# Ranking antibody Fv variants against UPF0235 protein E3J66_05750

The target is UPF0235 protein E3J66_05750: MKIEVKVKPNSKTEEVSQEGDSLMVKVKQPPKEGRANQAVIRLLAQHFGVPQSQVTILSGLRNKNKIIEVLER

The starting Fv, numbered sequentially along each chain: VH: QVQLVQSGAEVKKPGASVKVSCKASGYTFTSSAMHWVRQAPGQGLEWMGYINPSIGATKYAQNFQDRVTMTRDTSISTAYMELSRLRSDDTAVYYCARFPPVSRPGVGFFYWGQGTTVTVSS VL: DIVMSQSPSSLSASVGDRVTITCKSSQSLDNDPDFPASLAWYQQKPGKSPKLLIYWADSLASGVPDRFSGSGSGTDFTLTISSLQPEDFATYYCQQGFEGFTFGQGTKLEIK

All structures here are modelled, and every effect on binding is predicted by scoring those models rather than measured.

## Around target residues 46–53 and their flanks

The first variant, VH Y50N/VL F98L, scores below the starting design. In the start, VH Y50 in CDR-H2 rests against target V50 and P51, while VL F98 in CDR-L3 hydrogen-bonds through its backbone to target S53. Asparagine offers much less surface to a nonpolar valine and proline, which could explain the drop. However, the variant has no reliable modelled pose, and the effects of the two edits cannot be separated.

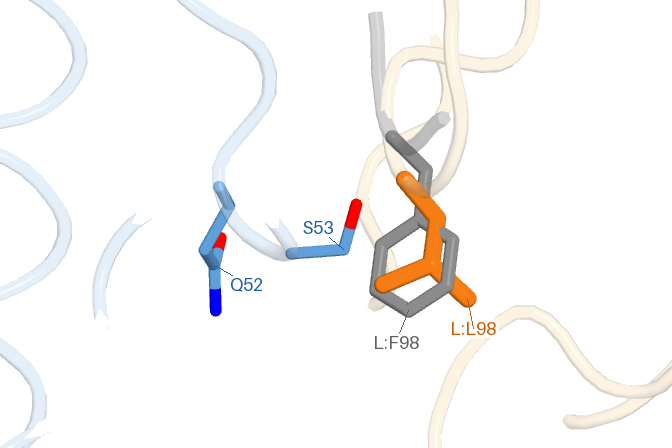
VL F98L beside target Q52 and S53, with the old side chain in gray, the new one in orange and target residues in blue. Here and below, any dashes link polar atoms that lie close in one sampled model; only those that persist from model to model count as bonds in the text.

With VH P101Y, computed binding goes down from the start. The backbone of this CDR-H3 proline hydrogen-bonds to Q46 on a target helix. Proline restricts the shapes a loop can take, so it may hold that backbone ready for the bond in a way tyrosine cannot. That remains an inference, because the variant's placement on the target is uncertain.

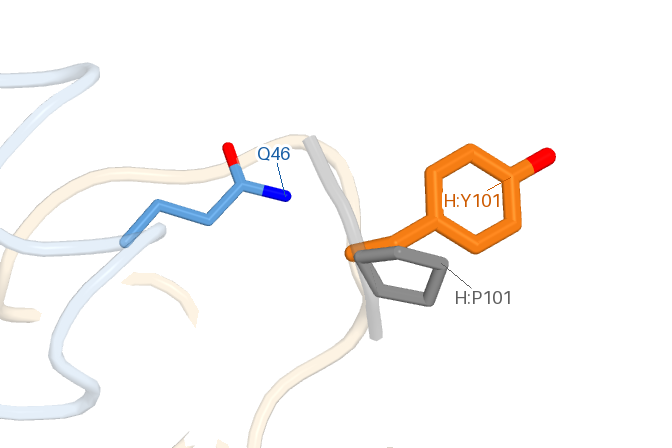
VH P101Y near target Q46, with the variant laid onto the earlier design's pose.

VH Y50S/VL D32E scores below the start. It removes the ring that covers target V50 and P51, and lengthens a CDR-L1 side chain that lies against target Q38. The model gives no dependable picture of the new contacts. Both variants with a small polar residue at VH 50 fare worse, which suggests that the ring is useful, although each carries a second edit.

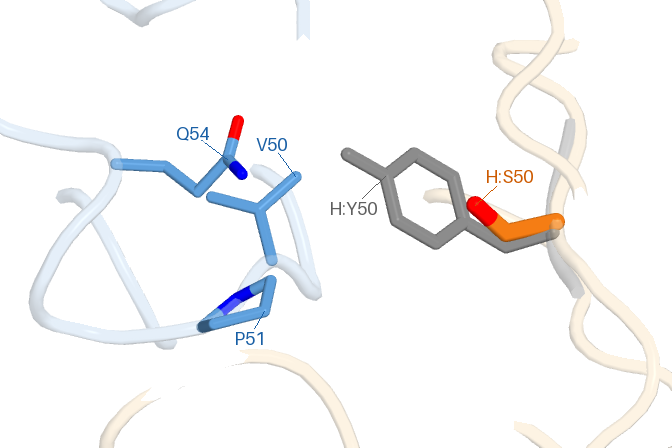
VH Y50S overlaid on the earlier pose, with target V50, P51 and Q54.

Computed binding falls for VH S32Y/F99L, again relative to the start. VH S32 in CDR-H1 originally hydrogen-bonds to the backbone of target H47, and VH F99 in CDR-H3 sits against target Q46 and G49, where the helix gives way to a loop. Tyrosine might crowd the first site, or leucine might underfill the second. Without a trustworthy pose, neither explanation can be preferred.

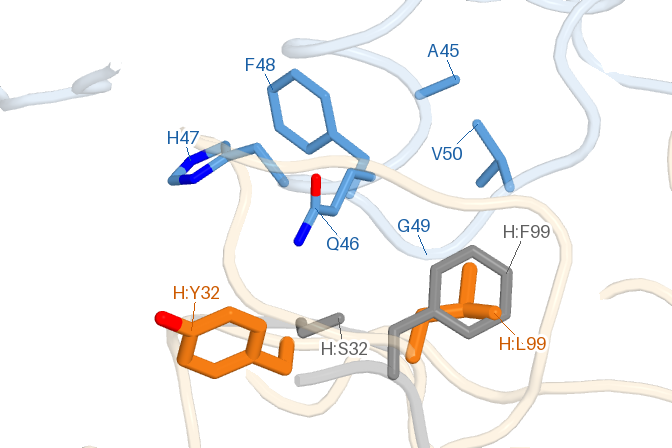
VH S32Y/F99L overlaid on the earlier pose, with target A45 through V50.

VH V102E also scores below the start. The valine, in CDR-H3, nestles against target E15 and V16 on a strand and target Q46 and H47 on the helix. Where the glutamate would settle is unclear, but it brings a negative charge to a partly nonpolar site beside target E15. Charge repulsion and the cost of shedding water are both plausible penalties.

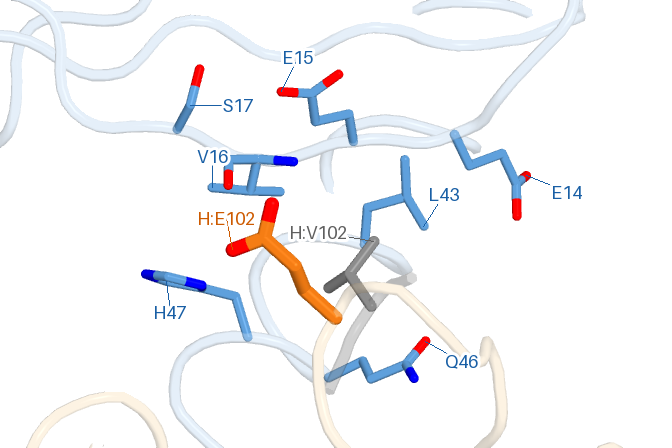
VH V102E overlaid on the earlier pose, among target residues including E14, E15, V16, Q46 and H47.

For VL F98R, computed binding goes down, so the start remains the best design so far. VL F98 bonds to target S53 through backbone atoms, which arginine has too, yet the variant cannot be placed with confidence. The phenyl ring may help CDR-L3 adopt the shape those bonds need, a reading that also fits the earlier variant containing VL F98L. A residue that makes its contacts through the backbone is not necessarily free to change.

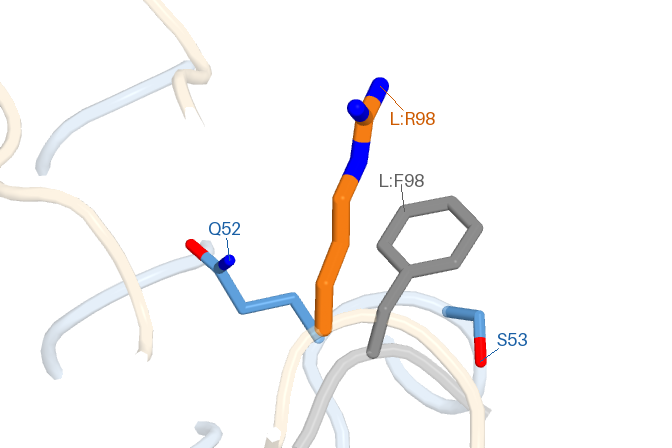
VL F98R next to target Q52 and S53.

## The CDR-L1 rim

VL D34N scores about level with the start and is not kept. Aspartate and asparagine both only graze target R35. Removing a negative charge near an arginine might sound costly, but such a marginal contact apparently contributes little.

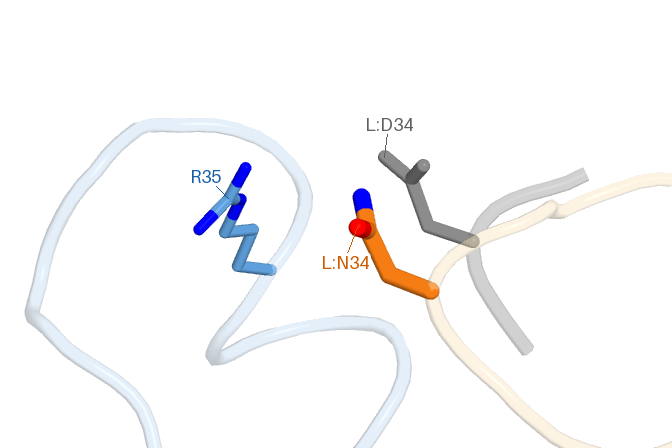
VL D34N and target R35.

## CDR-H3 and its neighbours along target residues 45–53

VH V107Y scores far above the start and becomes the best design so far. Valine at this CDR-H3 position contacts only target Q46. Tyrosine lies along both target A45 and Q46 and forms hydrogen bonds to the backbone of target V50 and Q52. The likely advantage is that one side chain does two jobs: the ring covers the helix surface, and the hydroxyl at its tip can reach polar backbone groups beyond the range of a valine.

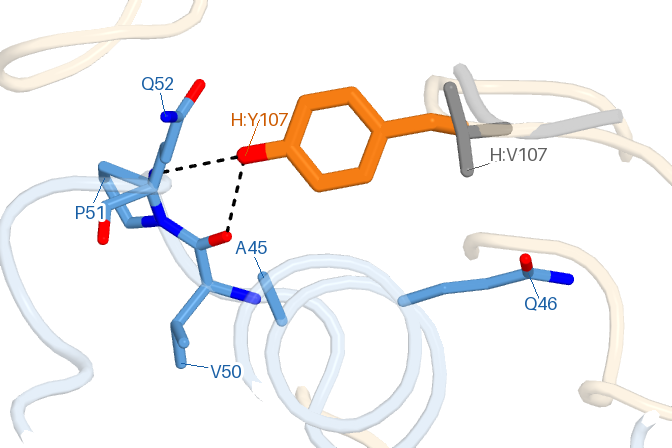
VH V107Y with target A45, Q46, V50, P51 and Q52.

Adding VH A33G/F99Y to that design sends computed binding sharply down. VH A33 in CDR-H1 makes a backbone-to-backbone hydrogen bond with target F48 and touches target G49, which VH F99 also contacts along with target Q46. Glycine removes a methyl group and loosens the backbone, while tyrosine adds a hydroxyl that needs room and a partner. Either could disturb a close fit, but no convincing pose emerges to show which. Both replacements of VH F99 have come with another edit, so its own role remains unproven.

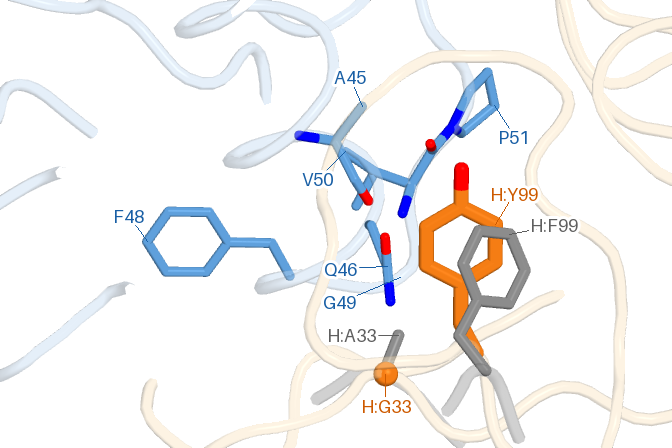
VH A33G/F99Y overlaid on the earlier pose, with target residues including Q46, F48 and G49.

VL G97D scores far below the best design so far. This CDR-L3 glycine pairs its backbone with that of target Q52. Having no side chain, glycine allows a close approach and backbone angles that other residues find difficult. Aspartate probably interferes with one or both, though its own contacts cannot be modelled reliably.

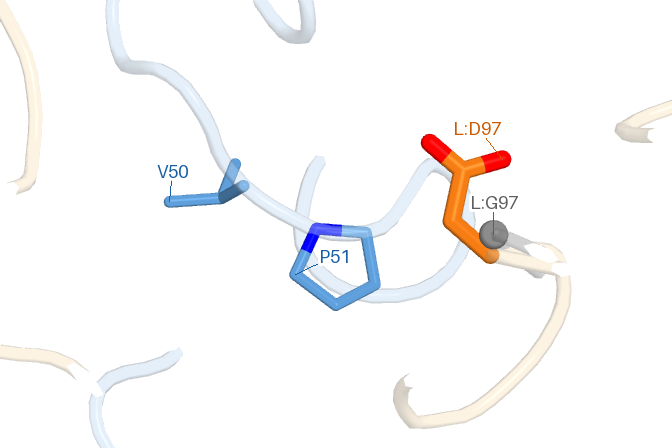
VL G97D overlaid on the earlier pose, near target V50 and P51.

With VL S38A, computed binding goes up, and the edit joins VH V107Y in the best design so far. The CDR-L1 serine hydrogen-bonds to target Q52, whereas alanine only brushes it. Elsewhere, VH Y50 gains a hydrogen bond to target Q54. Perhaps the serine's bond does not repay the cost of taking its hydroxyl out of water, or the smaller residue lets the interface settle differently. Either way, a hydrogen bond seen in a model need not be worth preserving.

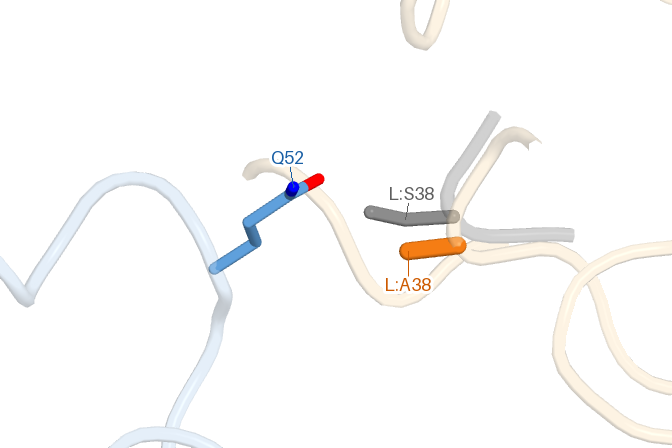
VL S38A beside target Q52.

VH Y107L/VL E99V scores far below this updated design. Leucine retains contact with target Q46 but gives up target A45 and the hydrogen bonds to the backbone of target V50 and Q52. In CDR-L3, VL E99 only skims target P51 and S53, and valine skims just the latter. Contacts also disappear between VH A57 and target E72 and between VL F98 and target Q52. Losing the tyrosine is the likelier cause, given its large effect when introduced alone, but VL E99V may contribute.

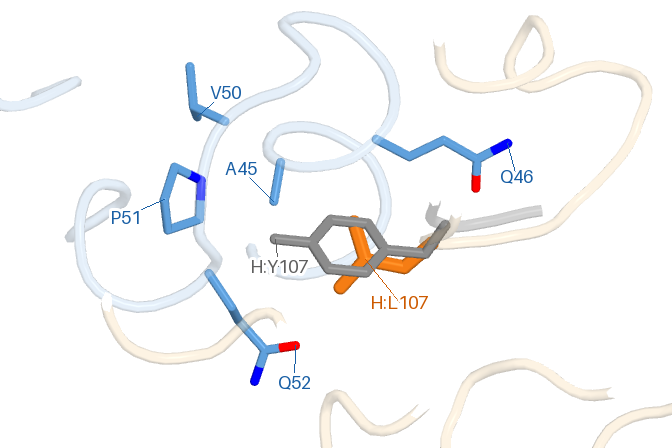
VH Y107L with target A45, Q46, V50, P51 and Q52.

VH R104I leaves computed binding essentially unchanged and is not carried forward. Both residues hydrogen-bond to target Q46 through the CDR-H3 backbone. VH V102 loses its contact with that glutamine, at no evident cost. Unlike at VL 98, a very different side chain here seems able to support the same backbone interaction.

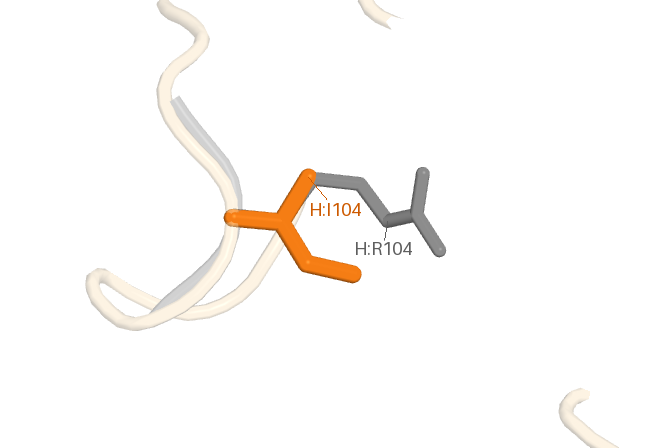
VH R104I, with no target residue close enough to be drawn.

## The VL loops

VL F101W scores below the best design so far. Either aromatic residue at this CDR-L3 position lies against target V50 and P51, so the local contacts look alike. The difference appears in VH, where A33 loses contact with target G49 and Y50 loses contact with target P51. The larger indole may nudge this target loop away from its VH partners, which is a reason to check the neighbours whenever a side chain grows.

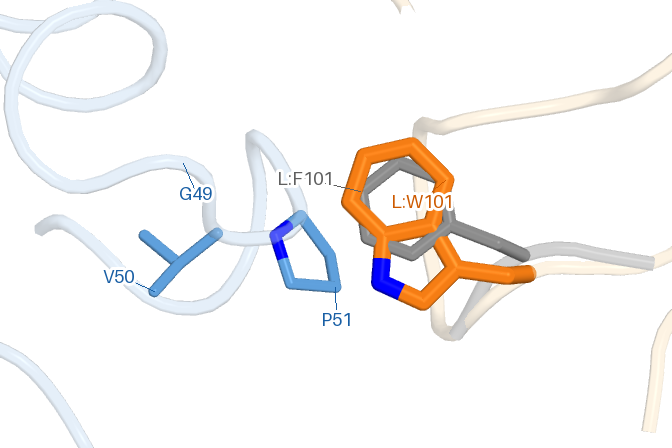
VL F101W against target G49, V50 and P51.

Computed binding holds steady with VL L29I, and leucine stays. Neither isomer makes a persistent contact with the target from this CDR-L1 position, and their similar size and hydrophobicity presumably leave the loop much as it is.

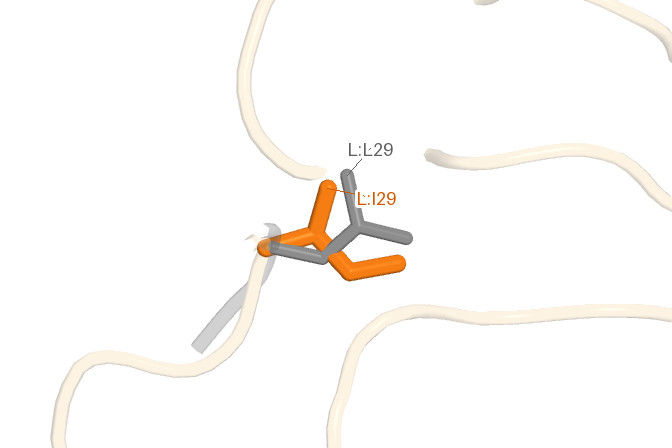
VL L29I, with no target residue near enough to show.

VL G97E brings computed binding down steeply from the best design so far. The glycine's backbone bond to target Q52 is again at stake, and the model finds no settled arrangement for the variant. Glutamate's extra reach does not avoid the large loss seen with aspartate. Both results fit a need for glycine, but since both replacements are acidic, charge could matter as well as size.

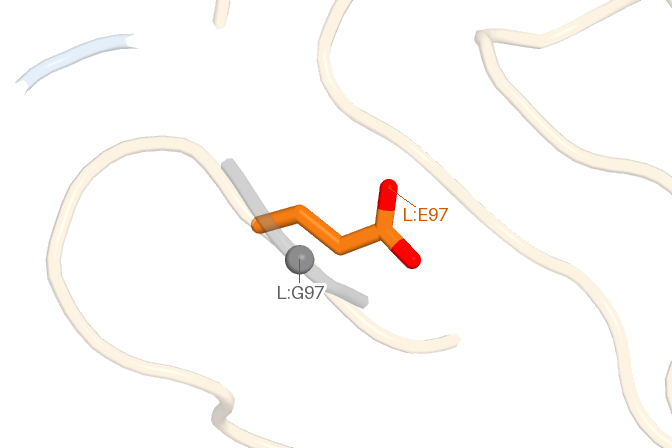
VL G97E, with no target residue within drawing range.

## CDR-H2, CDR-L1 and CDR-H1 at the edges

VH I55S/VL D30S scores above the best design so far, and both edits are carried forward. In CDR-H2, VH I55 rests against target M1 and E72, whereas serine hydrogen-bonds to E72. VL D30 has no lasting target contact, and its replacement lightly touches target Q52. Further contacts appear as well: VH N52 hydrogen-bonds to target E72, VH V102 reaches target E14, and VL F35 meets target I41. A hydroxyl is a more natural partner for a carboxylate than a hydrocarbon is, which makes VH I55S an appealing explanation, but neither edit is tested alone.

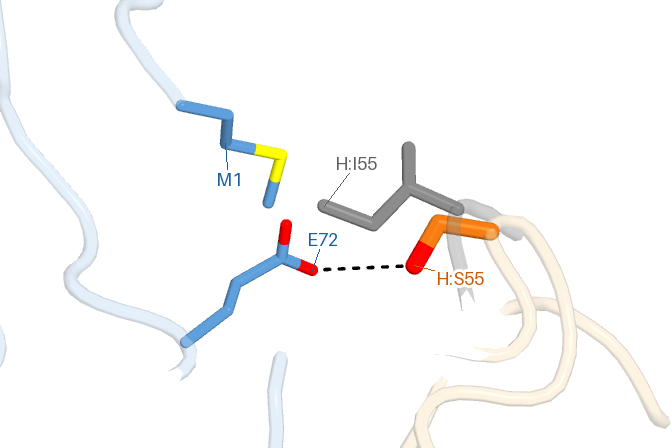
VH I55S with target M1 and E72.

VH S31N scores about the same as that design and is not adopted. The CDR-H1 serine makes only glancing contact with target H47 and F48, while asparagine sits more fully against H47. The closer contact brings no clear predicted benefit, and the contacts alone do not say why.

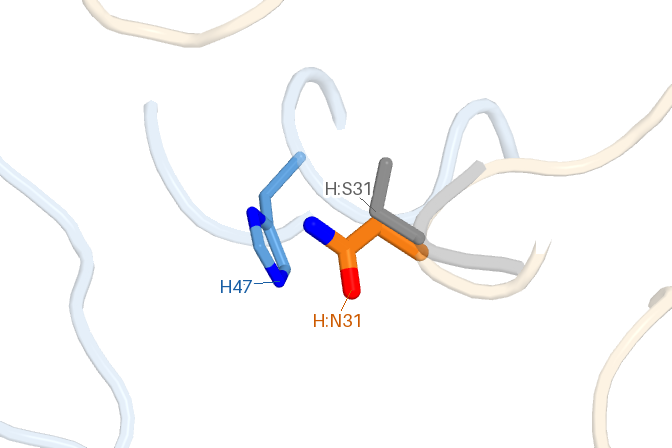
VH S31N beside target H47.

## The whole interface

The best design overall carries VH I55S/V107Y and VL D30S/S38A. It scores far above the start, and its interface is predicted with confidence.

Its sequence is: VH: QVQLVQSGAEVKKPGASVKVSCKASGYTFTSSAMHWVRQAPGQGLEWMGYINPSSGATKYAQNFQDRVTMTRDTSISTAYMELSRLRSDDTAVYYCARFPPVSRPGYGFFYWGQGTTVTVSS VL: DIVMSQSPSSLSASVGDRVTITCKSSQSLSNDPDFPAALAWYQQKPGKSPKLLIYWADSLASGVPDRFSGSGSGTDFTLTISSLQPEDFATYYCQQGFEGFTFGQGTKLEIK

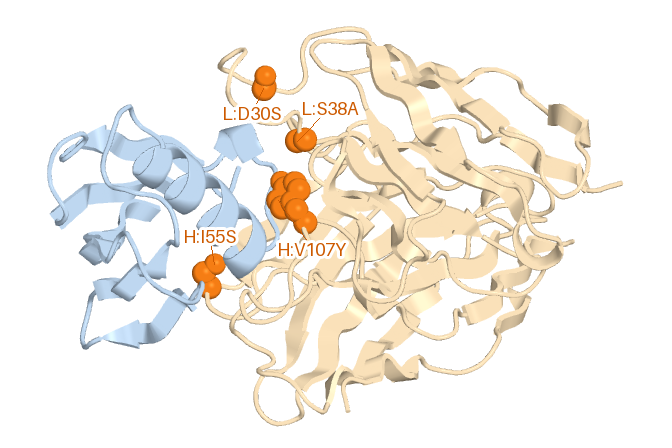
The final complex, with the target in pale blue, the binder in pale orange and the side chains that differ from the start as orange spheres.

The predictions favor a binder that fits closely around target A45 through Q54 and makes hydrogen bonds to the backbone there. The clearest side-chain preference is tyrosine at VH 107, which combines packing on target A45 and Q46 with bonds to target V50 and Q52. The rest of CDR-H3 presents its own backbone to target Q46, with proline preferred over tyrosine at VH 101 and nonpolar valine over glutamate at VH 102.

Around target G49 to P51, the favored arrangement has a small alanine at VH 33 and aromatic rings at VH Y50, VH F99 and VL F101, although the evidence for those VH positions comes from paired edits. VL G97 and F98 supply the backbone pairing with target Q52 and S53, and alanine is preferred over serine at VL 38. Near target E72, the best design offers small hydrogen-bond donors in VH N52 and S55, with the caveat that the serine is assessed only together with VL D30S.

The predictions argue against acidic residues at VL 97 or VH 102, arginine at VL 98, tryptophan's extra bulk at VL 101, and valine or leucine in place of VH Y107. The edits tried at VH 31, VH 104, VL 29 and VL 34 make little difference to computed binding.